The site on this target, a LAGLIDADG domain-containing homing endonuclease protein from Clostridium, poses a mixed chemical problem. Its mostly helical surface sets lysines and glutamates among aromatic and aliphatic side chains, so a binder must accommodate charge and hydrophobic surface side by side. The binder here is a nanobody. All structures and changes in binding described below are a computational model's predictions, not observations.

Target sequence: MREEDKAYIAGIIDGEGSIMLERIHKNQHPSPVVSVTSTTPELLKYLKTTLGSGTITKKTNYNKEKHKDCYTFVICYDSAINLLKDTYPYLIIKTKKLRAKMIIEEYKALTPRNGRYSEELLERKYEFYEKFRKIK

Starting nanobody: QVQLVQSGGGLVQAGGSLRLSCAASVRTFSKYDMGWYRQAPGKQRELVADIDRFGIAAYADSGKGRFTISRDNAKNTVYLQMNRLKPEDTAVYYCHAFRVKNGGESAWGQGTQVTVSS

Predicted starting complex, target first:
């Protein structure tokens, strides 16, 4: 990915994006998620094409007084972490930058590949989630 | 590998001031986001203040309005000015450096004790 794309995508994340830890499946611990919601689908197609990963979903507005459909780009797990690493140097908004740093620095060390948690590790992971949630 | 050396802690009476310093052993200091964390006995390490490579600062509520983080890239040093200290500020304070290179690099200072007596 070109440096220009990294900087531009960081601007999109700062302006329109969310950096989250979410339960993607009901029986999983929360995992890294970056999302961008827009009524402009061409912005989200650029994200998917440039990143080579992620999904775009459409939310149809059924309210007859309203109108524009809304689209959400979502990227998760390792792909989200890689996106955060690429964009971090260009992020400006402090809350998003602090969230990105926590994920980049701590998430994998708290998330064993085999899914087996000691009591101590699980406590550290819950503390991590509590700290993350406080960054508004 | 970045080495962080801290100074400036100690014992002070409530209402007093301290200035913590943290010097980095790296030529690329201007590319690091820097921060101060603290840990009181029996508590988790918590963020106190962060200053990014652009000089933009953020503060935890506990020190907001009393603490000031600053950086001097020419001296490879980050500072924490702590004013109107309270007994609740008693903790070990840690300097932290972070940069995304080779998947993410971080380093911690050795820690310095700050003790605020009533």
């Amino acid at each position: 990915m070109r440096e220009e794309d990294k900087a531009y995508i960081a601007g999109i994340i700062d302006g329109e994006g969310s950096i989250m830890l979410e339960r993607i499946h009901k029986n999983q611990h929360p995992s890294p998620v970056v999302s961008v919601t827009s009524t402009t689908p061409e912005l989200l197609k650029y994200l998917k094409t440039t990143l080579g990963s992620g999904t775009i979903t459409k939310k149809t507005n059924y309210n007859k007084e309203k109108h524009k459909d809304c689209y959400t780009f979502v990227i998760c797990y390792d792909s989200a972490i890689n996106l955060l690493k690429d964009t971090y140097p260009y992020l400006i908004i402090k809350t998003k930058k602090l969230r990105a740093k926590m994920i980049i620095e701590e998430y994998k060390a708290l998330t064993p590949r085999n899914g087996r948690y000691s009591e101590e590790l699980l406590e550290r992971k819950y503390e991590f989630y509590e700290k993350f949630r406080k960054i508004k | 590998q970045v080495q962080l050396v801290q100074s400036g802690g100690g014992l002070v009476q409530a209402g007093g001031s301290l200035r913590l310093s943290c010097a980095a052993s790296v030529r690329t200091f201007s590319k690091y986001d820097m921060g101060w964390y603290r840990q009181a006995p029996g508590k988790q390490r918590e963020l106190v203040a962060d200053i990014d490579r652009f000089g933009i600062a953020a503060y935890a509520d506990s020190g907001k309005g009393r603490f000031t983080i600053s950086r001097d890239n020419a001296k490879n040093t980050v500072y924490l000015q702590m004013n109107r200290l309270k007994p609740e500020d008693t903790a070990v304070y840690y300097c932290h450096a972070f940069r995304v290179k080779n998947g993410g690099e971080s380093a911690w200072g050795q820690g310095t004790q700050v003790t605020v007596s009533s």

Residues are numbered sequentially along each chain, not by an antibody scheme. Replacements are always in the binder, and each design is built on and compared with the best design so far.

## Design 1: A57T

Binder A57, in CDR2, only grazes target K94. What does A57T do?

Prediction: The design is more likely to bind, by the model, and A57T is kept. Threonine also only grazes K94, so the contacts do not explain the gain.

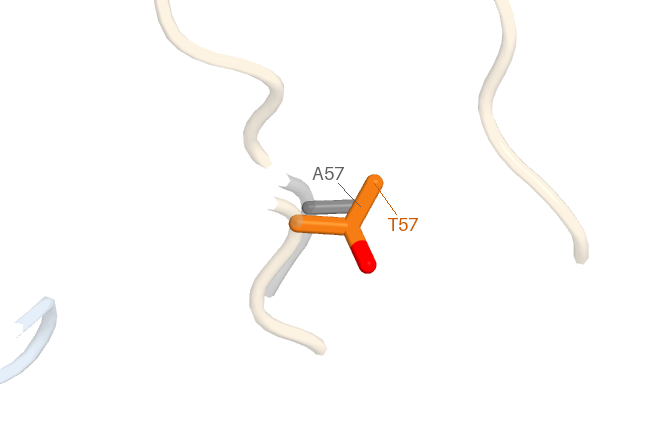
A57T, with no target residue near enough to draw; close-ups show old side chains in gray, new ones in orange and target residues in blue. Dashes in these pictures mark polar contacts in a single prediction; the text follows the consensus of the predictions, so the two can differ.

## Design 2: D52S and S106A

D52 in CDR2 forms salt bridges with target K94 and K97, while S106 in CDR3 hydrogen-bonds to and lies against target E105. What follows from D52S with S106A?

Prediction: The pair scores far below the best design so far, and the model cannot place the binder reliably. Losing a negative charge and a hydroxyl could each matter, but their effects cannot be separated.

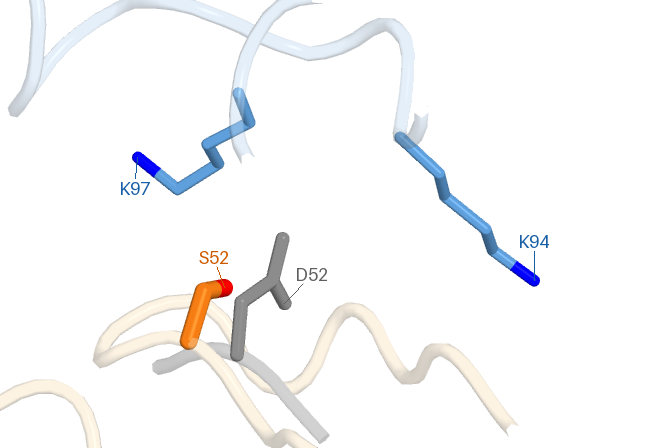
D52S with target K94 and K97.

## Design 3: R53S

R53 in CDR2 hydrogen-bonds to the backbone of target P89. How does the much shorter side chain of R53S fare?

Prediction: It scores about level and is not adopted. Serine makes no lasting target contact, which suggests that the hydrogen bond is dispensable.

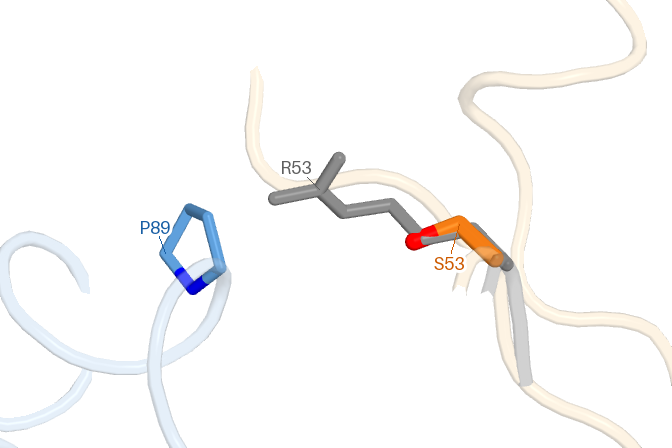
R53S with target P89.

## Design 4: D33N and F98M

D33 in CDR1 hydrogen-bonds to and packs against target Y88, and pairs with target K97. F98 in CDR3 rests on target Y88, K101, I104 and E105. What happens with D33N and F98M together?

Prediction: By the model, binding becomes far less likely, and no dependable pose emerges. A charge and an aromatic ring disappear at once, so neither can be singled out.

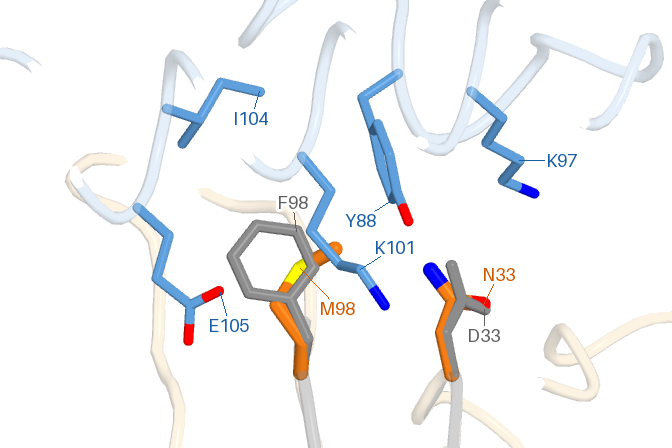
D33N and F98M laid onto the earlier pose, with target Y88, K97, K101, I104 and E105.

## Design 5: R53M

R53 still holds its hydrogen bond to the backbone of target P89. What about the long, uncharged side chain of R53M?

Prediction: This design scores below the best design so far. Methionine just brushes target P89 and K97. Serine gave up the same bond without cost, so the problem may be a nonpolar chain with little to bury itself against.

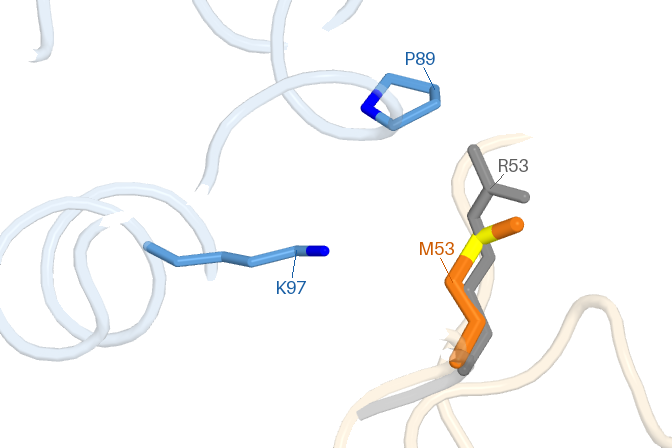
R53M with target P89 and K97.

## Design 6: G103L

G103 in CDR3 lightly touches target K85 and I104. What is the effect of adding a side chain with G103L?

Prediction: The model makes it far less likely to bind. Leucine only skims K85. The contacts say little about why, though the loop may need glycine's backbone freedom here.

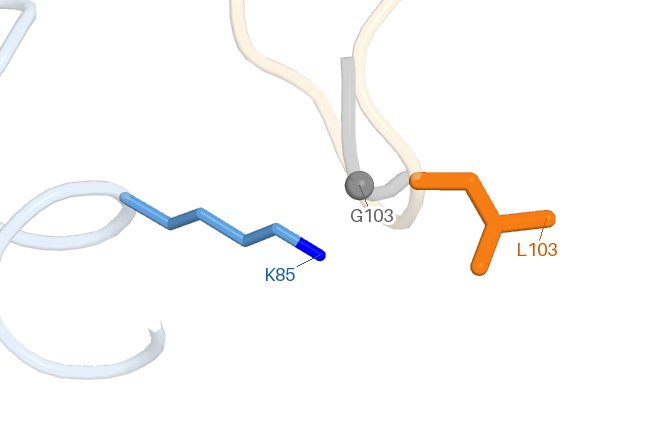
G103L with target K85.

## Design 7: G104I

The neighboring CDR3 residue, G104, has no persistent target contact. What does G104I bring?

Prediction: It scores above the best design so far and is carried forward. The new isoleucine packs against target K85 and I104, probably extending the hydrophobic interface, since a lysine's hydrocarbon stem also offers nonpolar surface.

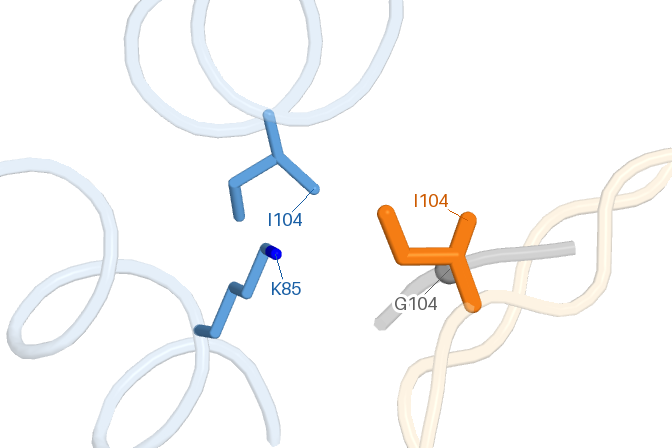
G104I with target K85 and I104.

## Design 8: R53S and K101S

R53 bonds to the backbone of target P89, while the binder's own K101, in CDR3, makes no stable target contact. How does R53S do alongside K101S?

Prediction: Binding is more likely, by the model, and both replacements are kept. Neither serine settles on the target, but binder V100 now packs against target I104. Shedding positive charge may help near so many target lysines. R53S alone was neutral in an earlier background, but K101S is untested alone, so the credit stays with the pair.

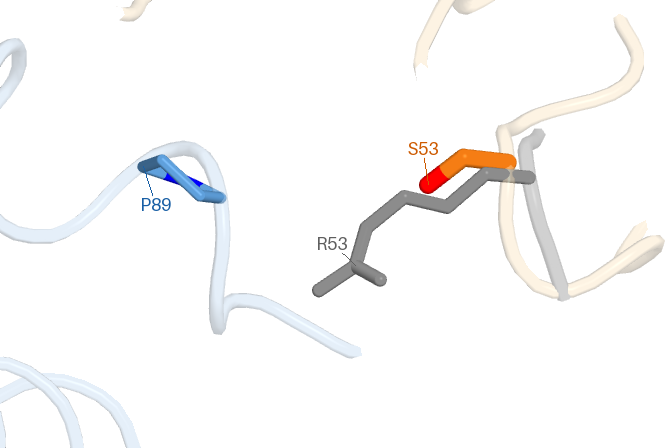
R53S with target P89.

## Design 9: F98Y

F98 lies against target Y88, K101, I104 and E105. What does the added hydroxyl of F98Y do?

Prediction: The design scores far below the best design so far. Tyrosine keeps the other partners, but both it and binder V100 lose target I104. New hydrogen bonds, from binder Q44 to target E127 and binder H96 to target K101, do not compensate. The hydroxyl may disturb a close, largely nonpolar fit.

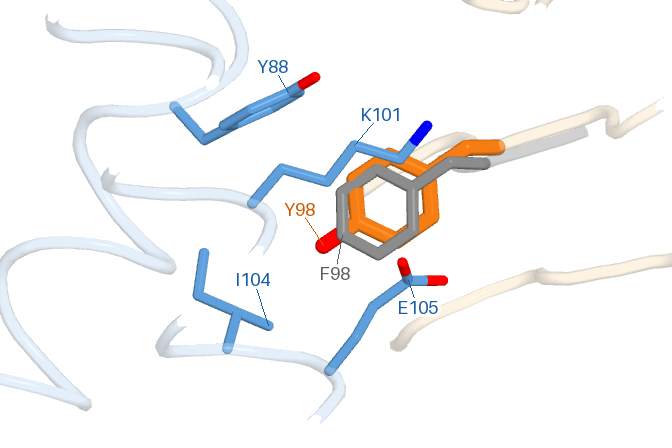
F98Y with target Y88, K101, I104 and E105.

## Design 10: D33T

D33 engages target Y88 through a hydrogen bond and packing, and target K97 through a salt bridge. How does D33T compare?

Prediction: It is far less likely to bind, by the model. Threonine retains only the hydrogen bond, and binder D50 loses its salt bridge to target K101. Binder D52 gains packing on target K97, and binder H96 a hydrogen bond to target K101, but these apparently cannot replace the lost charge pairs.

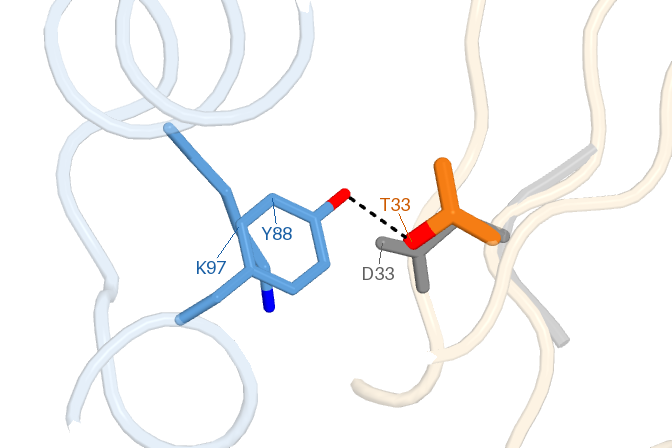
D33T with target Y88 and K97.

## Design 11: F98M

The F98 ring sits among target Y88, K101, I104 and E105. What does F98M do on its own?

Prediction: It scores far below the best design so far. Methionine reaches the same residues, although binder V100 loses target I104. The contacts hardly explain so large a drop; a flexible chain may fill the space less well than a flat, rigid ring.

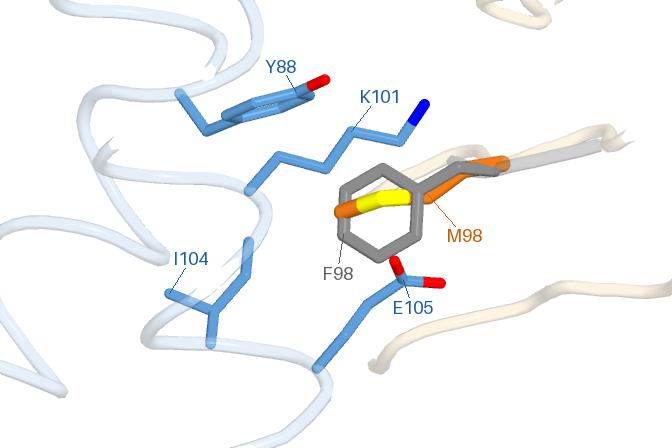
F98M with target Y88, K101, I104 and E105.

## Design 12: I104F

Binder I104 packs against target K85 and I104. What changes with the larger ring of I104F?

Prediction: The design scores about the same, and isoleucine stays. Phenylalanine keeps target I104 and trades K85 for E105, while binder V100 loses target I104. This position seems to accept more than one hydrophobic shape.

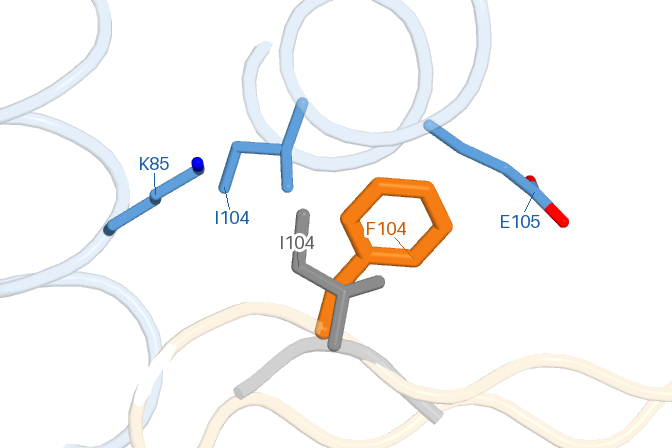
I104F with target K85, I104 and E105.

## Design 13: H96Y

H96 in CDR3 hydrogen-bonds to target E105. What comes of H96Y?

Prediction: The model finds binding far less likely. Tyrosine also bonds to E105, but the binder shifts: its D33 no longer packs on target Y88, and its F98 and V100 leave target I104. The longer side chain probably keeps the bond at the expense of the surrounding fit.

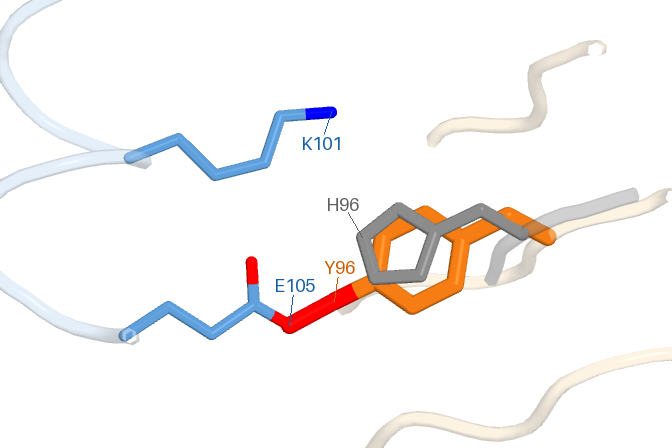
H96Y with target K101 and E105.

## Design 14: F98N

F98 covers target Y88, K101, I104 and E105. How does the small, polar side chain of F98N fare?

Prediction: It scores far below the best design so far, with no trustworthy pose. An amide presumably cannot supply the ring's broad nonpolar face.

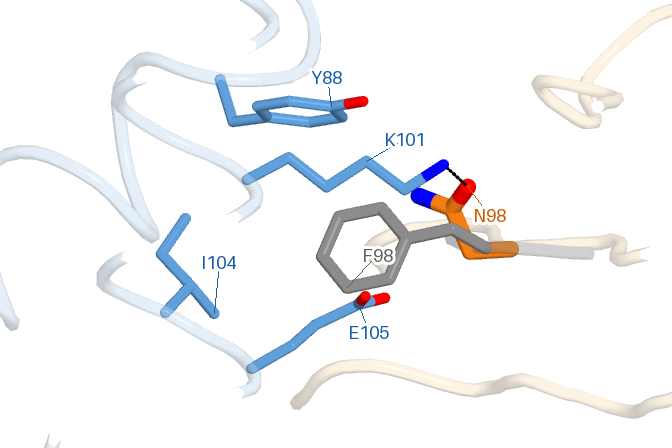
F98N with target Y88, K101, I104 and E105.

## Design 15: F98G

What happens when F98G removes the side chain that packs on target Y88, K101, I104 and E105?

Prediction: Binding is far less likely, by the model, which settles on no clear pose. Glycine would probably leave a cavity in the interface.

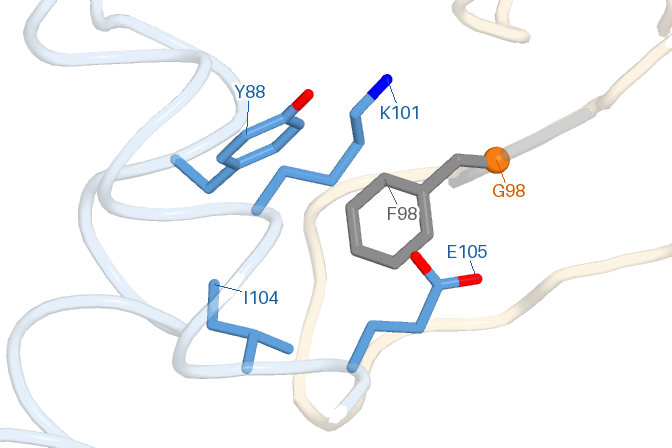
F98G laid onto the earlier pose, with target Y88, K101, I104 and E105.

## Design 16: D33F

D33 touches the ring of target Y88, hydrogen-bonds to it and pairs with target K97. What does an aromatic ring do here in D33F?

Prediction: The design scores far below the best design so far, and its placement is uncertain. Phenylalanine can make neither the hydrogen bond nor the salt bridge, and may be too bulky.

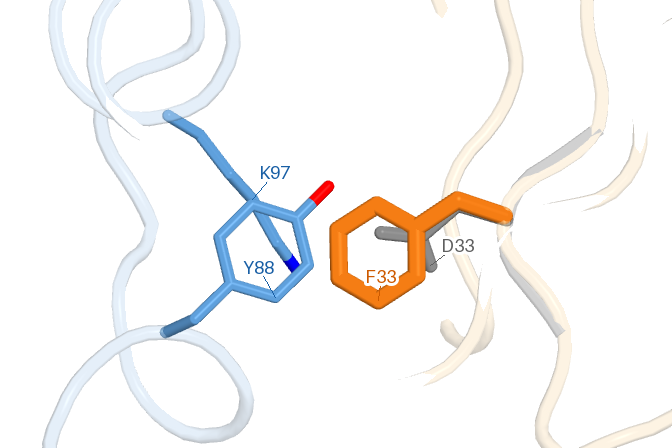
D33F laid onto the earlier pose, with target Y88 and K97.

## Design 17: D33Y

D33Y puts a ring with a hydroxyl in place of the aspartate that links target Y88 and K97. What is the result?

Prediction: This design is far less likely to bind, by the model, and has no reliable pose. Every replacement tried here removes the negative charge, which is plausibly their shared weakness.

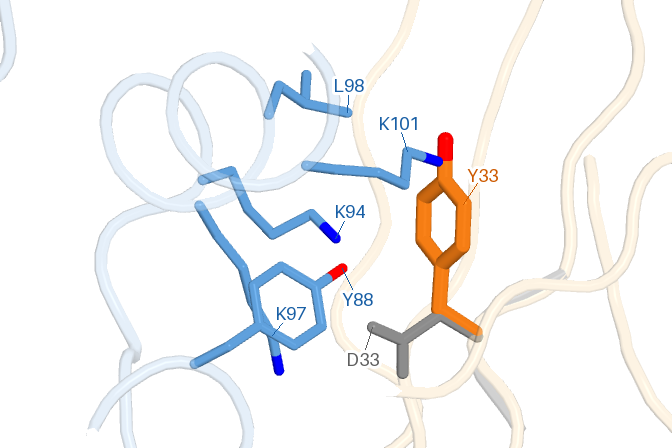
D33Y laid onto the earlier pose, with target Y88, K94, K97, L98 and K101.

## Design 18: F54D and A58P

In CDR2, F54 packs against target I92 and A58 against target K94. What do F54D and A58P do together?

Prediction: They score far below the best design so far. Proline still meets K94, but aspartate finds no steady partner. Binder D33 and D50 lose their packing on target Y88 and L98 respectively, and binder D52 its salt bridge to target K97. Lost hydrophobic contact, a backbone constrained by proline, or both could be responsible.

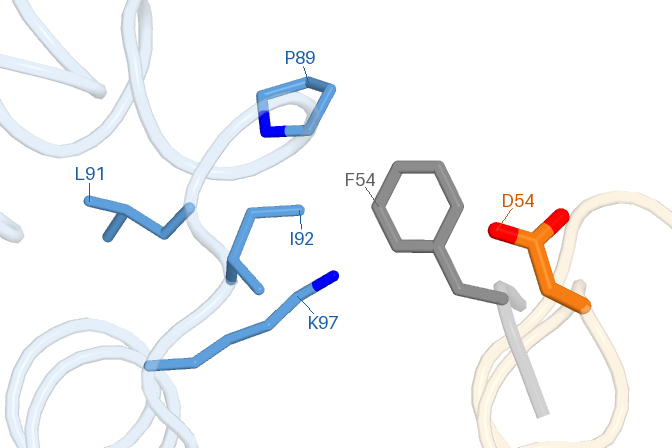
F54D with target P89, L91, I92 and K97.

## What the target wants

The best design overall is design 8, carrying R53S, A57T, K101S and G104I. It scores far above the starting nanobody, and its interface is modelled with confidence.

Final nanobody: QVQLVQSGGGLVQAGGSLRLSCAASVRTFSKYDMGWYRQAPGKQRELVADIDSFGITAYADSGKGRFTISRDNAKNTVYLQMNRLKPEDTAVYYCHAFRVSNGIESAWGQGTQVTVSS

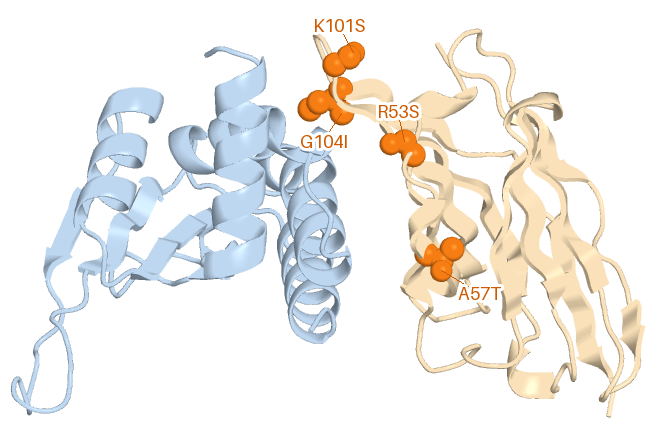
The final complex, with the target in pale blue, the binder in pale orange and the changed side chains as orange spheres.

The predictions favor acidic side chains facing the target's lysines: binder D33 with K97, D52 with K94 and K97, and D50 with K94 and K101. The evidence is firmest for D33, which also engages target Y88; D52 changes only in a pair, and D50 is never replaced.

Beside these charges, they favor phenylalanine at binder position 98, against target Y88, K101, I104 and E105. Binder V100 and a hydrophobic residue at 104, isoleucine or phenylalanine, extend that patch. Binder H96 and S106 hydrogen-bond to target E105, and binder F54 covers target I92, though the last two are not tested alone. Threonine at binder 57 and the serine pair at 53 and 101 are preferred despite little direct contact.

The predictions argue against neutral side chains at binder 33, any tested substitute for F98, tyrosine at 96, leucine at 103 and methionine at 53. Even a replacement that keeps the same partners can fare poorly, so shape and charge appear to matter as much as which residues touch.